Biochemist: Which surface does this nanobody cover on its target, an ABM domain-containing protein from Alphaproteobacteria?

The target sequence is: MICRYAFFVGTVREGMDEAMRDYVMETMLPLWRRFDGAEQVRVLFGVEQDPDGDPIPLVLAISYQDEAAMNKALESPARYEAKELLPGFFERFLDGHLLHYVMEINSFEPDRS

The starting nanobody is: QVQLQESGGGLVQPGGSLRLSCAASGFTVSDYYGSWVRQAPGEGREWVSGIYAGGGFTDYADSVKGRFTIARDNVKNTLYLLMDSLKSDDTAVYYCHKIEYDPETDTPTPNRSWGQGTQVTVSS

Computed backbone of the complex, before any changes:
């Protein structure tokens, strides 16, 4: 199982934090949920970070069974529709850029007593 | 060579209308997200409206919804902003803006597609 993380790195434009979160949840998320073969879609909003770190107000995390499933999802119509929204997103809400990381998922239940 | 040229601004009374034009050369306007952004004196730039590539979905700032219409003429390769019911708060320099999108990196590329803008003044 793998996850493709999209890190939205930068500063939210003045006064736009609530509007950005609403836009993400109302407009962008429905497209991300339609990626072919996605196992799970998580939207993460920044709550707290180390003061010396680059600001990351938003992370999109989409999980797939394997790399083949991920590559197929990246060719789906919904993926291209979502990409078309990115220029408007950065212009309206975020002075920043986008970084992607693909990571292997290993999940465990916490110890119980 | 990519160029954008804004025109159509002017002095207008409250409640009046204007049509701004953005003539594009060096690229096809329907292939890219295009937008109108405005800047009042002493303020930062404010996004006004955008029109998306391909199907031409449009979006507007809350402050202009129902009053402004963004449009694209693919034959003339021109982006428009139709402004109705103008208010004094709409007074600003209006810029059209092209954002290039890198399909391989999912990142908007920096662009130099800001013109000189066109002044809109709403005053009685």
């Amino acid at each position: 199982m793998i996850c493709r993380y999209a890190f939205f790195v930068g500063t939210v434009r003045e006064g736009m934090d609530e509007a950005m979160r609403d836009y993400v949840m109302e407009t962008m998320l429905p497209l991300w949920r339609r990626f072919d073969g996605a196992e799970q879609v998580r939207v993460l909003f920044g709550v707290e970070q180390d003061p010396d770190g680059d600001p990351i107000p938003l992370v999109l995390a989409i999980s797939y069974q394997d790399e083949a499933a991920m590559n197929k999802a990246l060719e789906s119509p919904a993926r291209y529709e979502a990409k078309e929204l990115l220029p408007g997103f950065f212009e309206r809400f975020l002075d920043g850029h986008l970084l992607h990381y693909v990571m292997e998922i290993n999940s465990f239940e916490p110890d119980r007593s | 060579q990519v160029q954008l040229q804004e025109s159509g601004g002017g002095l207008v009374q409250p409640g009046g209308s204007l049509r701004l034009s953005c003539a594009a050369s060096g690229f096809t306007v329907s292939d890219y997200y295009g937008s109108w952004v405005r800047q009042a004196p002493g303020e930062g730039r404010e996004w006004v409206s955008g029109i998306y590539a391909g199907g031409g979905f449009t979006d507007y700032a809350d402050s202009v919804k129902g009053r402004f219409t963004i449009a694209r003429d693919n034959v003339k390769n021109t982006l428009y902003l139709l402004m109705d019911s103008l208010k004094s708060d709409d007074t600003a320099v209006y810029y059209c803006h092209k954002i290039e999108y890198d399909p391989e990196t999912d990142t908007p590329t920096p662009n130099r597609s800001w013109g000189q803008g066109t002044q809109v003044t709403v005053s009685s």

Structural biologist: Mainly a helical stretch of the target from R79 to R92. The binder's Y33, S35, W47, H97 and I99 surround target E91, while its D59 and D106 pair with positive charges at either end of the stretch. Numbering is sequential along each chain, not by an antibody scheme. All structures and outcomes here are predicted, not measured.

Biochemist: How would you categorise Y33→N with I99→R: affinity-enhancing, reducing or neutral?

Structural biologist: Affinity-reducing, by prediction. Y33 in CDR1 and I99 in CDR3 both rest against target P87 and E91, and Y33 also covers G88. The variant has no reliable pose, so I cannot divide the blame between the mutations.

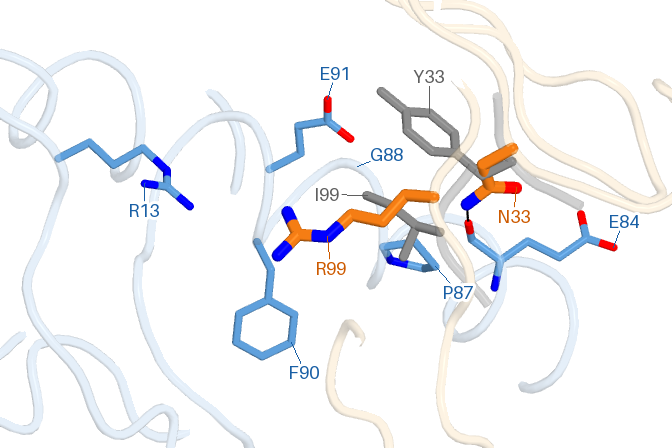
Y33→N and I99→R near target P87, G88 and E91, with old side chains gray, new ones orange and target residues blue. Throughout, dashed lines are the polar contacts of just the one model drawn; the description keeps to bonds found in a majority of the models.

Biochemist: Does Y33→L strengthen or weaken the complex?

Structural biologist: It is predicted to weaken it, and no dependable binding position emerges. Leucine is hydrophobic, but it probably cannot replace a flat ring lying over target P87 and G88.

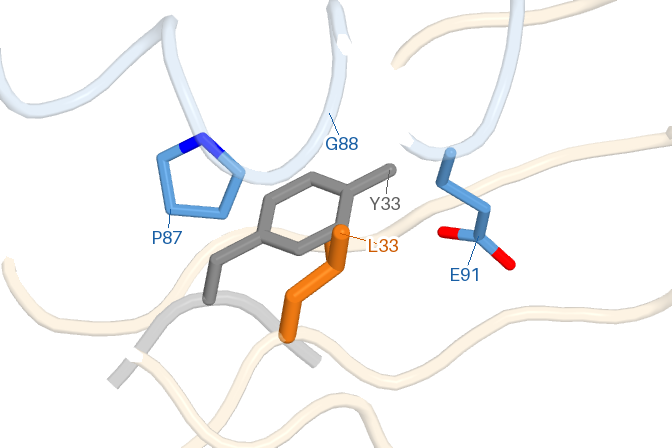
Y33→L beside target P87, G88 and E91.

Biochemist: Would S35→R with D106→E tighten or loosen the grip?

Structural biologist: Loosen it, in the model. Binder S35 hydrogen-bonds to target E91, and D106 in CDR3 forms salt bridges with target R79 and K83. Longer side chains may crowd either site, but the variant's placement is too uncertain to tell.

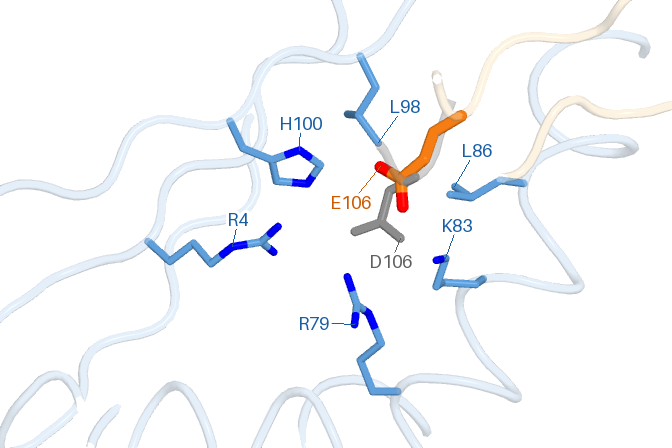
D106→E among target R79, K83, L86 and H100.

Biochemist: Which category does Y33→N fall into alone?

Structural biologist: Predicted affinity-reducing, again without a trustworthy pose. This mutation therefore hurts even with binder I99 intact, plausibly because a small amide cannot cover the helix as tyrosine does.

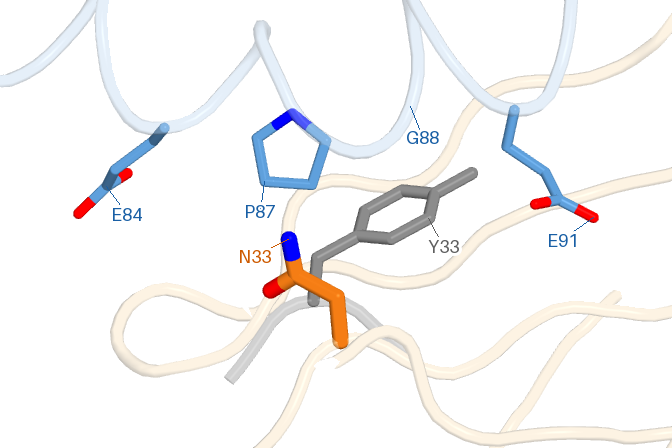
Y33→N near target E84, P87, G88 and E91.

Biochemist: Does Y101→V with T107→D strengthen or weaken the complex?

Structural biologist: It strengthens the modelled complex and becomes the running best. In CDR3, valine keeps the tyrosine's contact with target P87 but gives up K83 and L86. Where T107 only grazed target L98, aspartate meets target L99 and hydrogen-bonds to H100, including its backbone.

The backbone of binder D106 also bonds to target H100, and binder P108 shifts to target L98 as binder P110 takes over target F90. The added bonds may explain the gain, though neither mutation is isolated.

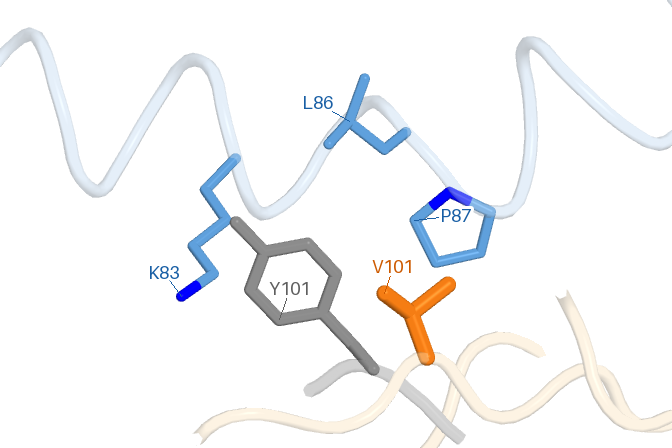
Y101→V beside target K83, L86 and P87.

Biochemist: On that background, would V101→F tighten or loosen the grip?

Structural biologist: The prediction is a looser grip. Phenylalanine reaches target F90 as well as P87, but binder D107 loses its hydrogen bonds to target H100. A bulky ring here may push the rest of the loop out of position.

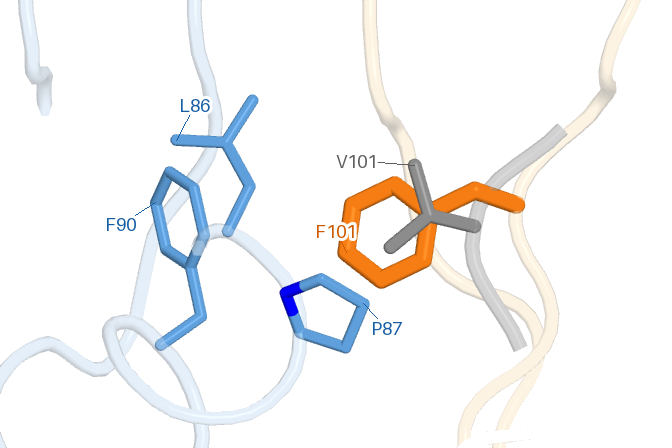
V101→F beside target L86, P87 and F90.

Biochemist: How would you categorise D107→S?

Structural biologist: As affinity-enhancing in the model, so it joins V101 in the running best. Serine trades the aspartate's contacts at target L99 and H100 for contact with target H97 and a hydrogen bond to the L98 backbone.

Binder D106 loses its salt bridge to target R4 and backbone bond to H100, but gains L86. Binder P108 returns to target F90, and framework W47 bonds to target E91. A small hydroxyl side chain seems to suit this strand.

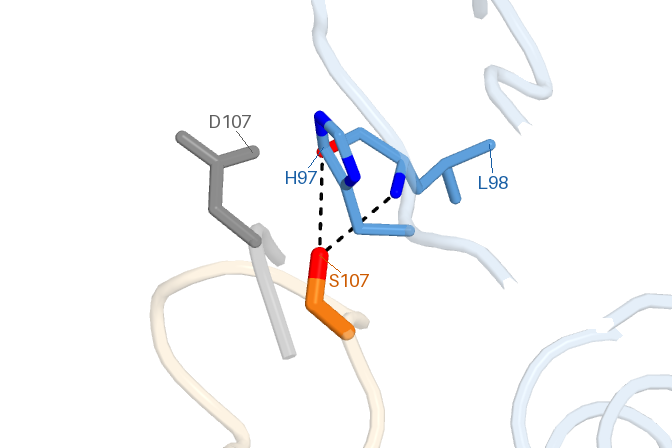
D107→S beside target H97 and L98, with the old binder laid onto the new pose.

Biochemist: Does S35→G with Y52→H strengthen or weaken the complex?

Structural biologist: It weakens the predicted complex. Glycine drops the hydrogen bond to target E91. In CDR2, Y52 bonds to target Y23 and touches E84, L85 and G88, whereas histidine keeps only L85. A new contact between binder F57 and target T27 apparently does not compensate.

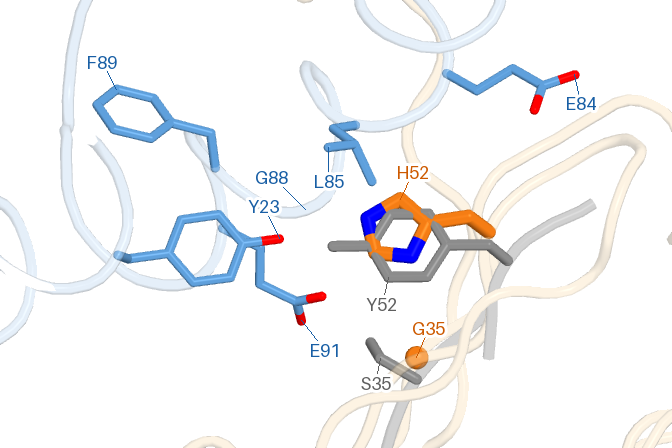
Y52→H and S35→G near target Y23, E84, L85 and E91.

Biochemist: Would Y52→H with I99→V tighten or loosen the grip?

Structural biologist: Neither, likely: predicted binding is about the same, and the running best stands. Histidine touches target L85 and bonds to the E84 backbone, while valine keeps isoleucine's contacts with target P87 and E91. That hints that losing binder S35 is the previous variant's problem.

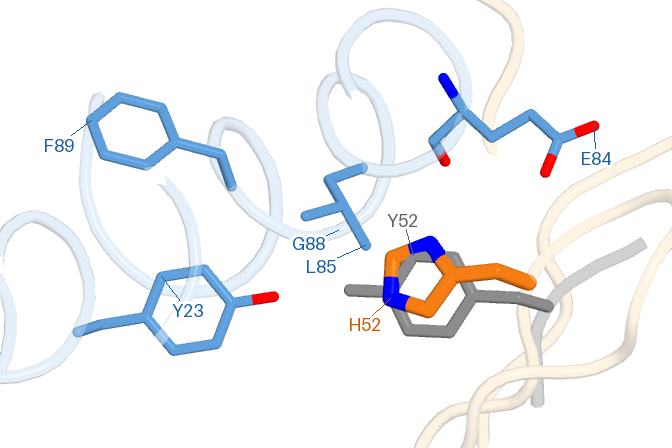
Y52→H near target Y23, E84 and L85.

Biochemist: Which category fits Y33→V with S107→K?

Structural biologist: Strongly affinity-reducing, as computed, with no credible pose. The variant removes both the ring over target P87 and the serine that bonds to target L98, so both contact patches may suffer.

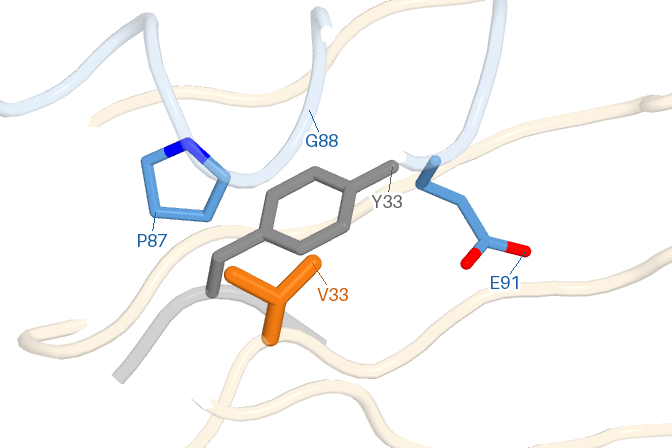
Y33→V beside target P87, G88 and E91.

Biochemist: Does Y52→S with I99→R strengthen or weaken the complex?

Structural biologist: It is predicted to do neither, so it is not carried forward. Serine gives up the tyrosine's contacts and only brushes target E84. Arginine loses target P87 but forms a salt bridge with E91, and binder F57 gains target L31. Gains and losses may cancel.

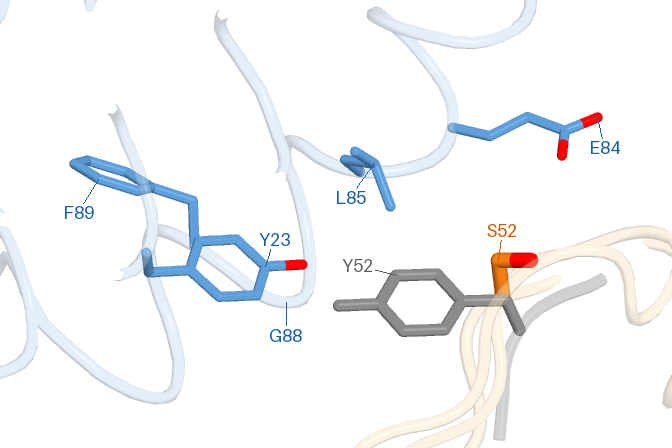
Y52→S near target Y23, E84 and L85.

Biochemist: Would Y33→F with S107→A tighten or loosen the grip?

Structural biologist: Loosen it greatly, the model says. Each mutation removes a hydroxyl. Phenylalanine keeps the ring contacts but loses the hydrogen bond that Y33 makes to target E91 in the running best, and binder W47 loses its bond there too. Alanine lets go of target H97 and L98. These polar links seem important, though their shares cannot be separated.

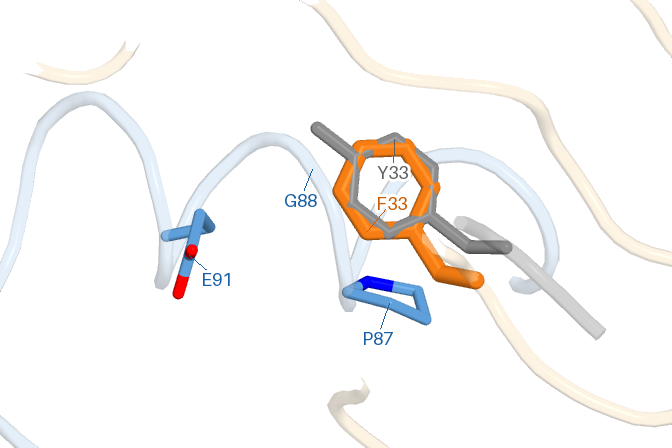
Y33→F beside target P87, G88 and E91.

Biochemist: How would you categorise P103→L?

Structural biologist: Predicted affinity-reducing. This CDR3 position keeps its backbone hydrogen bond to target K83, and binder D106 even gains contact with that lysine, so the contacts do not explain it. Proline's rigidity may help shape the loop.

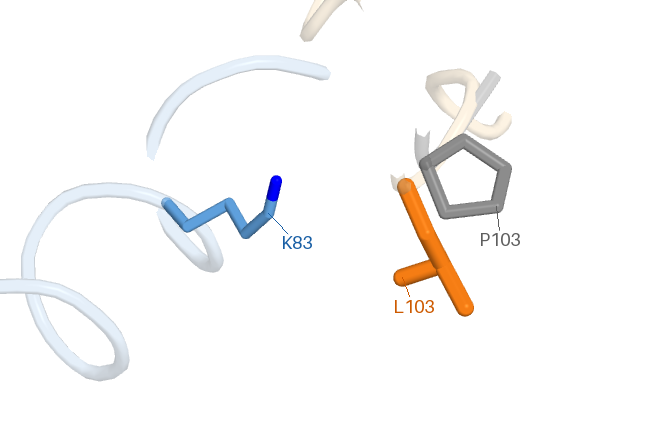
P103→L beside target K83.

Biochemist: Does Y33→K strengthen or weaken the complex?

Structural biologist: It sharply weakens the modelled complex, leaving no well-defined pose. Lysine might look like a partner for target E91, but a flexible charged chain apparently cannot replace tyrosine's ring and hydroxyl.

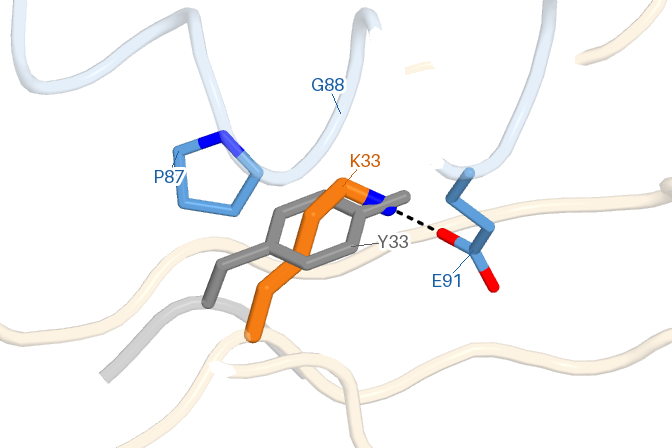
Y33→K beside target P87, G88 and E91.

Biochemist: Would the binder mutation H97→W tighten or loosen the grip?

Structural biologist: It is expected to loosen it. At the base of CDR3, tryptophan hydrogen-bonds to target E91 as histidine does, and also presses against it. No lost contact accounts for the result; perhaps the larger ring crowds the site.

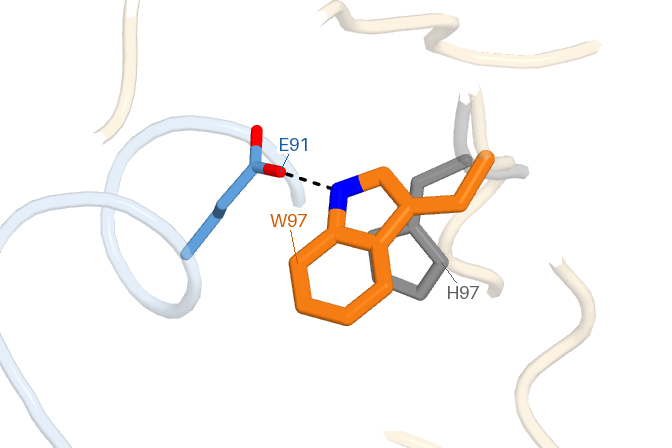
Binder H97→W beside target E91.

Biochemist: And the category for binder H97→I with I99→W?

Structural biologist: Affinity-reducing, by prediction. Isoleucine loses the hydrogen bond and scarcely reaches target E91. Tryptophan supplies its own bond to that glutamate and swaps target P87 for F90, which suggests that a donor's placement matters as well as its presence.

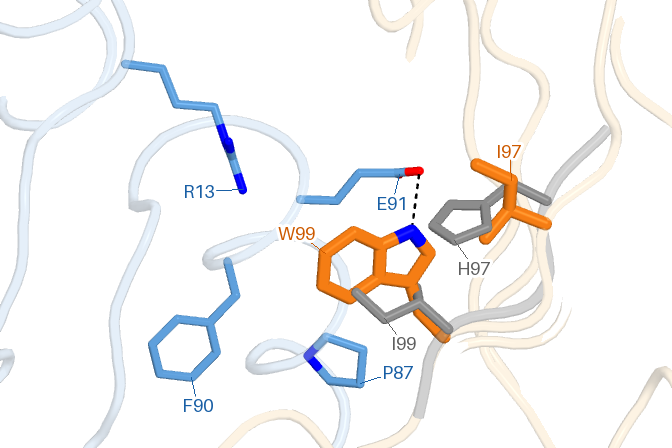
Binder I99→W and H97→I near target P87, F90 and E91.

Biochemist: Does Y52→L with P108→L strengthen or weaken the complex?

Structural biologist: It weakens it greatly in the prediction. Binder L52 retains only target L85. Binder L108 still touches target F90, but neighbouring S107 loses target H97 and L98, and binder D106 loses target L86. Since other variants tolerate replacing Y52, I suspect that losing the proline unsettles CDR3.

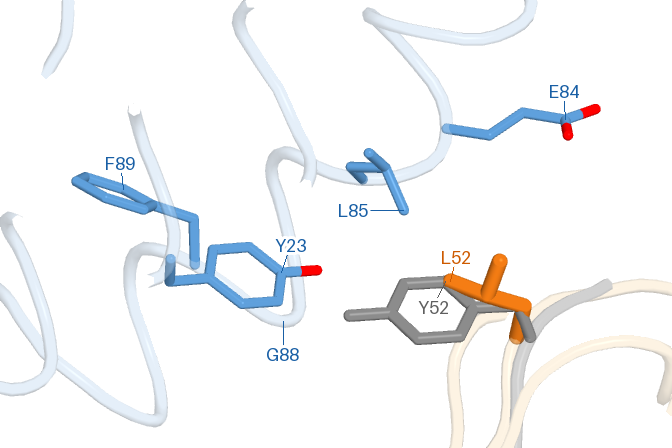
Y52→L near target Y23, E84 and L85.

Biochemist: Would T28→D with Y52→T tighten or loosen the grip?

Structural biologist: Tighten it, as modelled, making this the running best. Threonine keeps only the tyrosine's contact with target E84, but the backbone of binder G54 now bonds to that glutamate, and binder F57 meets target T27. A smaller residue may let CDR2 settle closer. Position 28 in CDR1 has no lasting target contact before or after, though an indirect contribution remains possible.

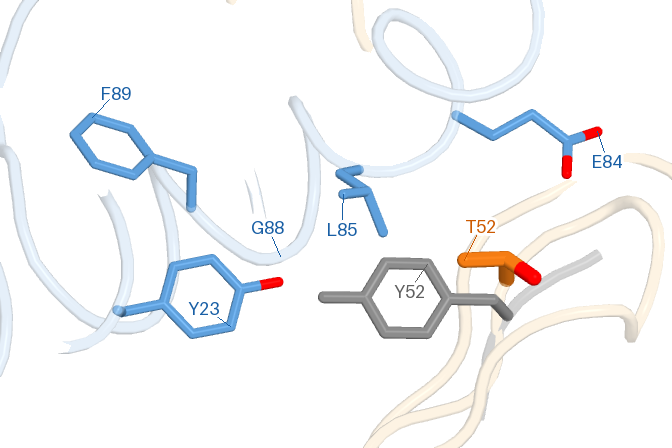
Y52→T near target Y23, E84 and L85.

Biochemist: Which design is best overall?

Structural biologist: That one, carrying T28→D, Y52→T, Y101→V and T107→S relative to the start. Its predicted binding is far better than the start's, with moderate confidence in the interface.

Its sequence is: QVQLQESGGGLVQPGGSLRLSCAASGFDVSDYYGSWVRQAPGEGREWVSGITAGGGFTDYADSVKGRFTIARDNVKNTLYLLMDSLKSDDTAVYYCHKIEVDPETDSPTPNRSWGQGTQVTVSS

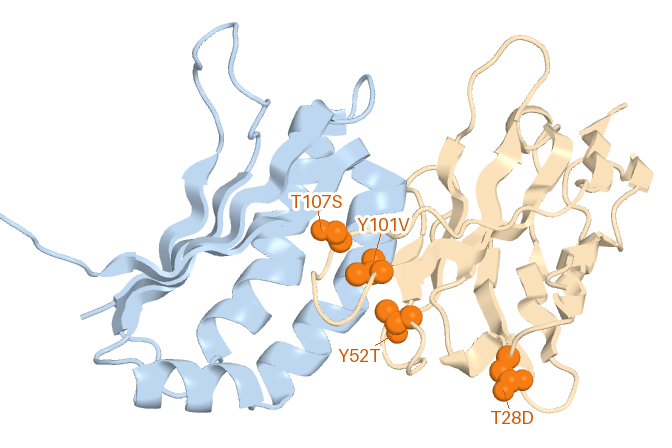
The final complex, with the target pale blue, the binder pale orange and side chains that differ from the start as orange spheres.

Biochemist: So what does this target want from a binder?

Structural biologist: The predictions favor surrounding target E91 with hydrogen-bond donors from binder Y33, S35, W47 and H97, with the tyrosine ring lying over target P87 and G88. Binder I99 and V101 add compact hydrophobic contacts at that proline, and the acidic D59 and D106 pair with target R92 and K83.

They also favor serine at binder position 107, bonding to the target's strand backbone, with prolines kept at 103 and 108. Binder position 52 is more forgiving, and the best design has threonine there, with nearby F57 covering target Y23, T27 and L85.

On the binder, they argue against replacing Y33, putting larger rings at 97 or 101, and stripping hydroxyls that bond to the target.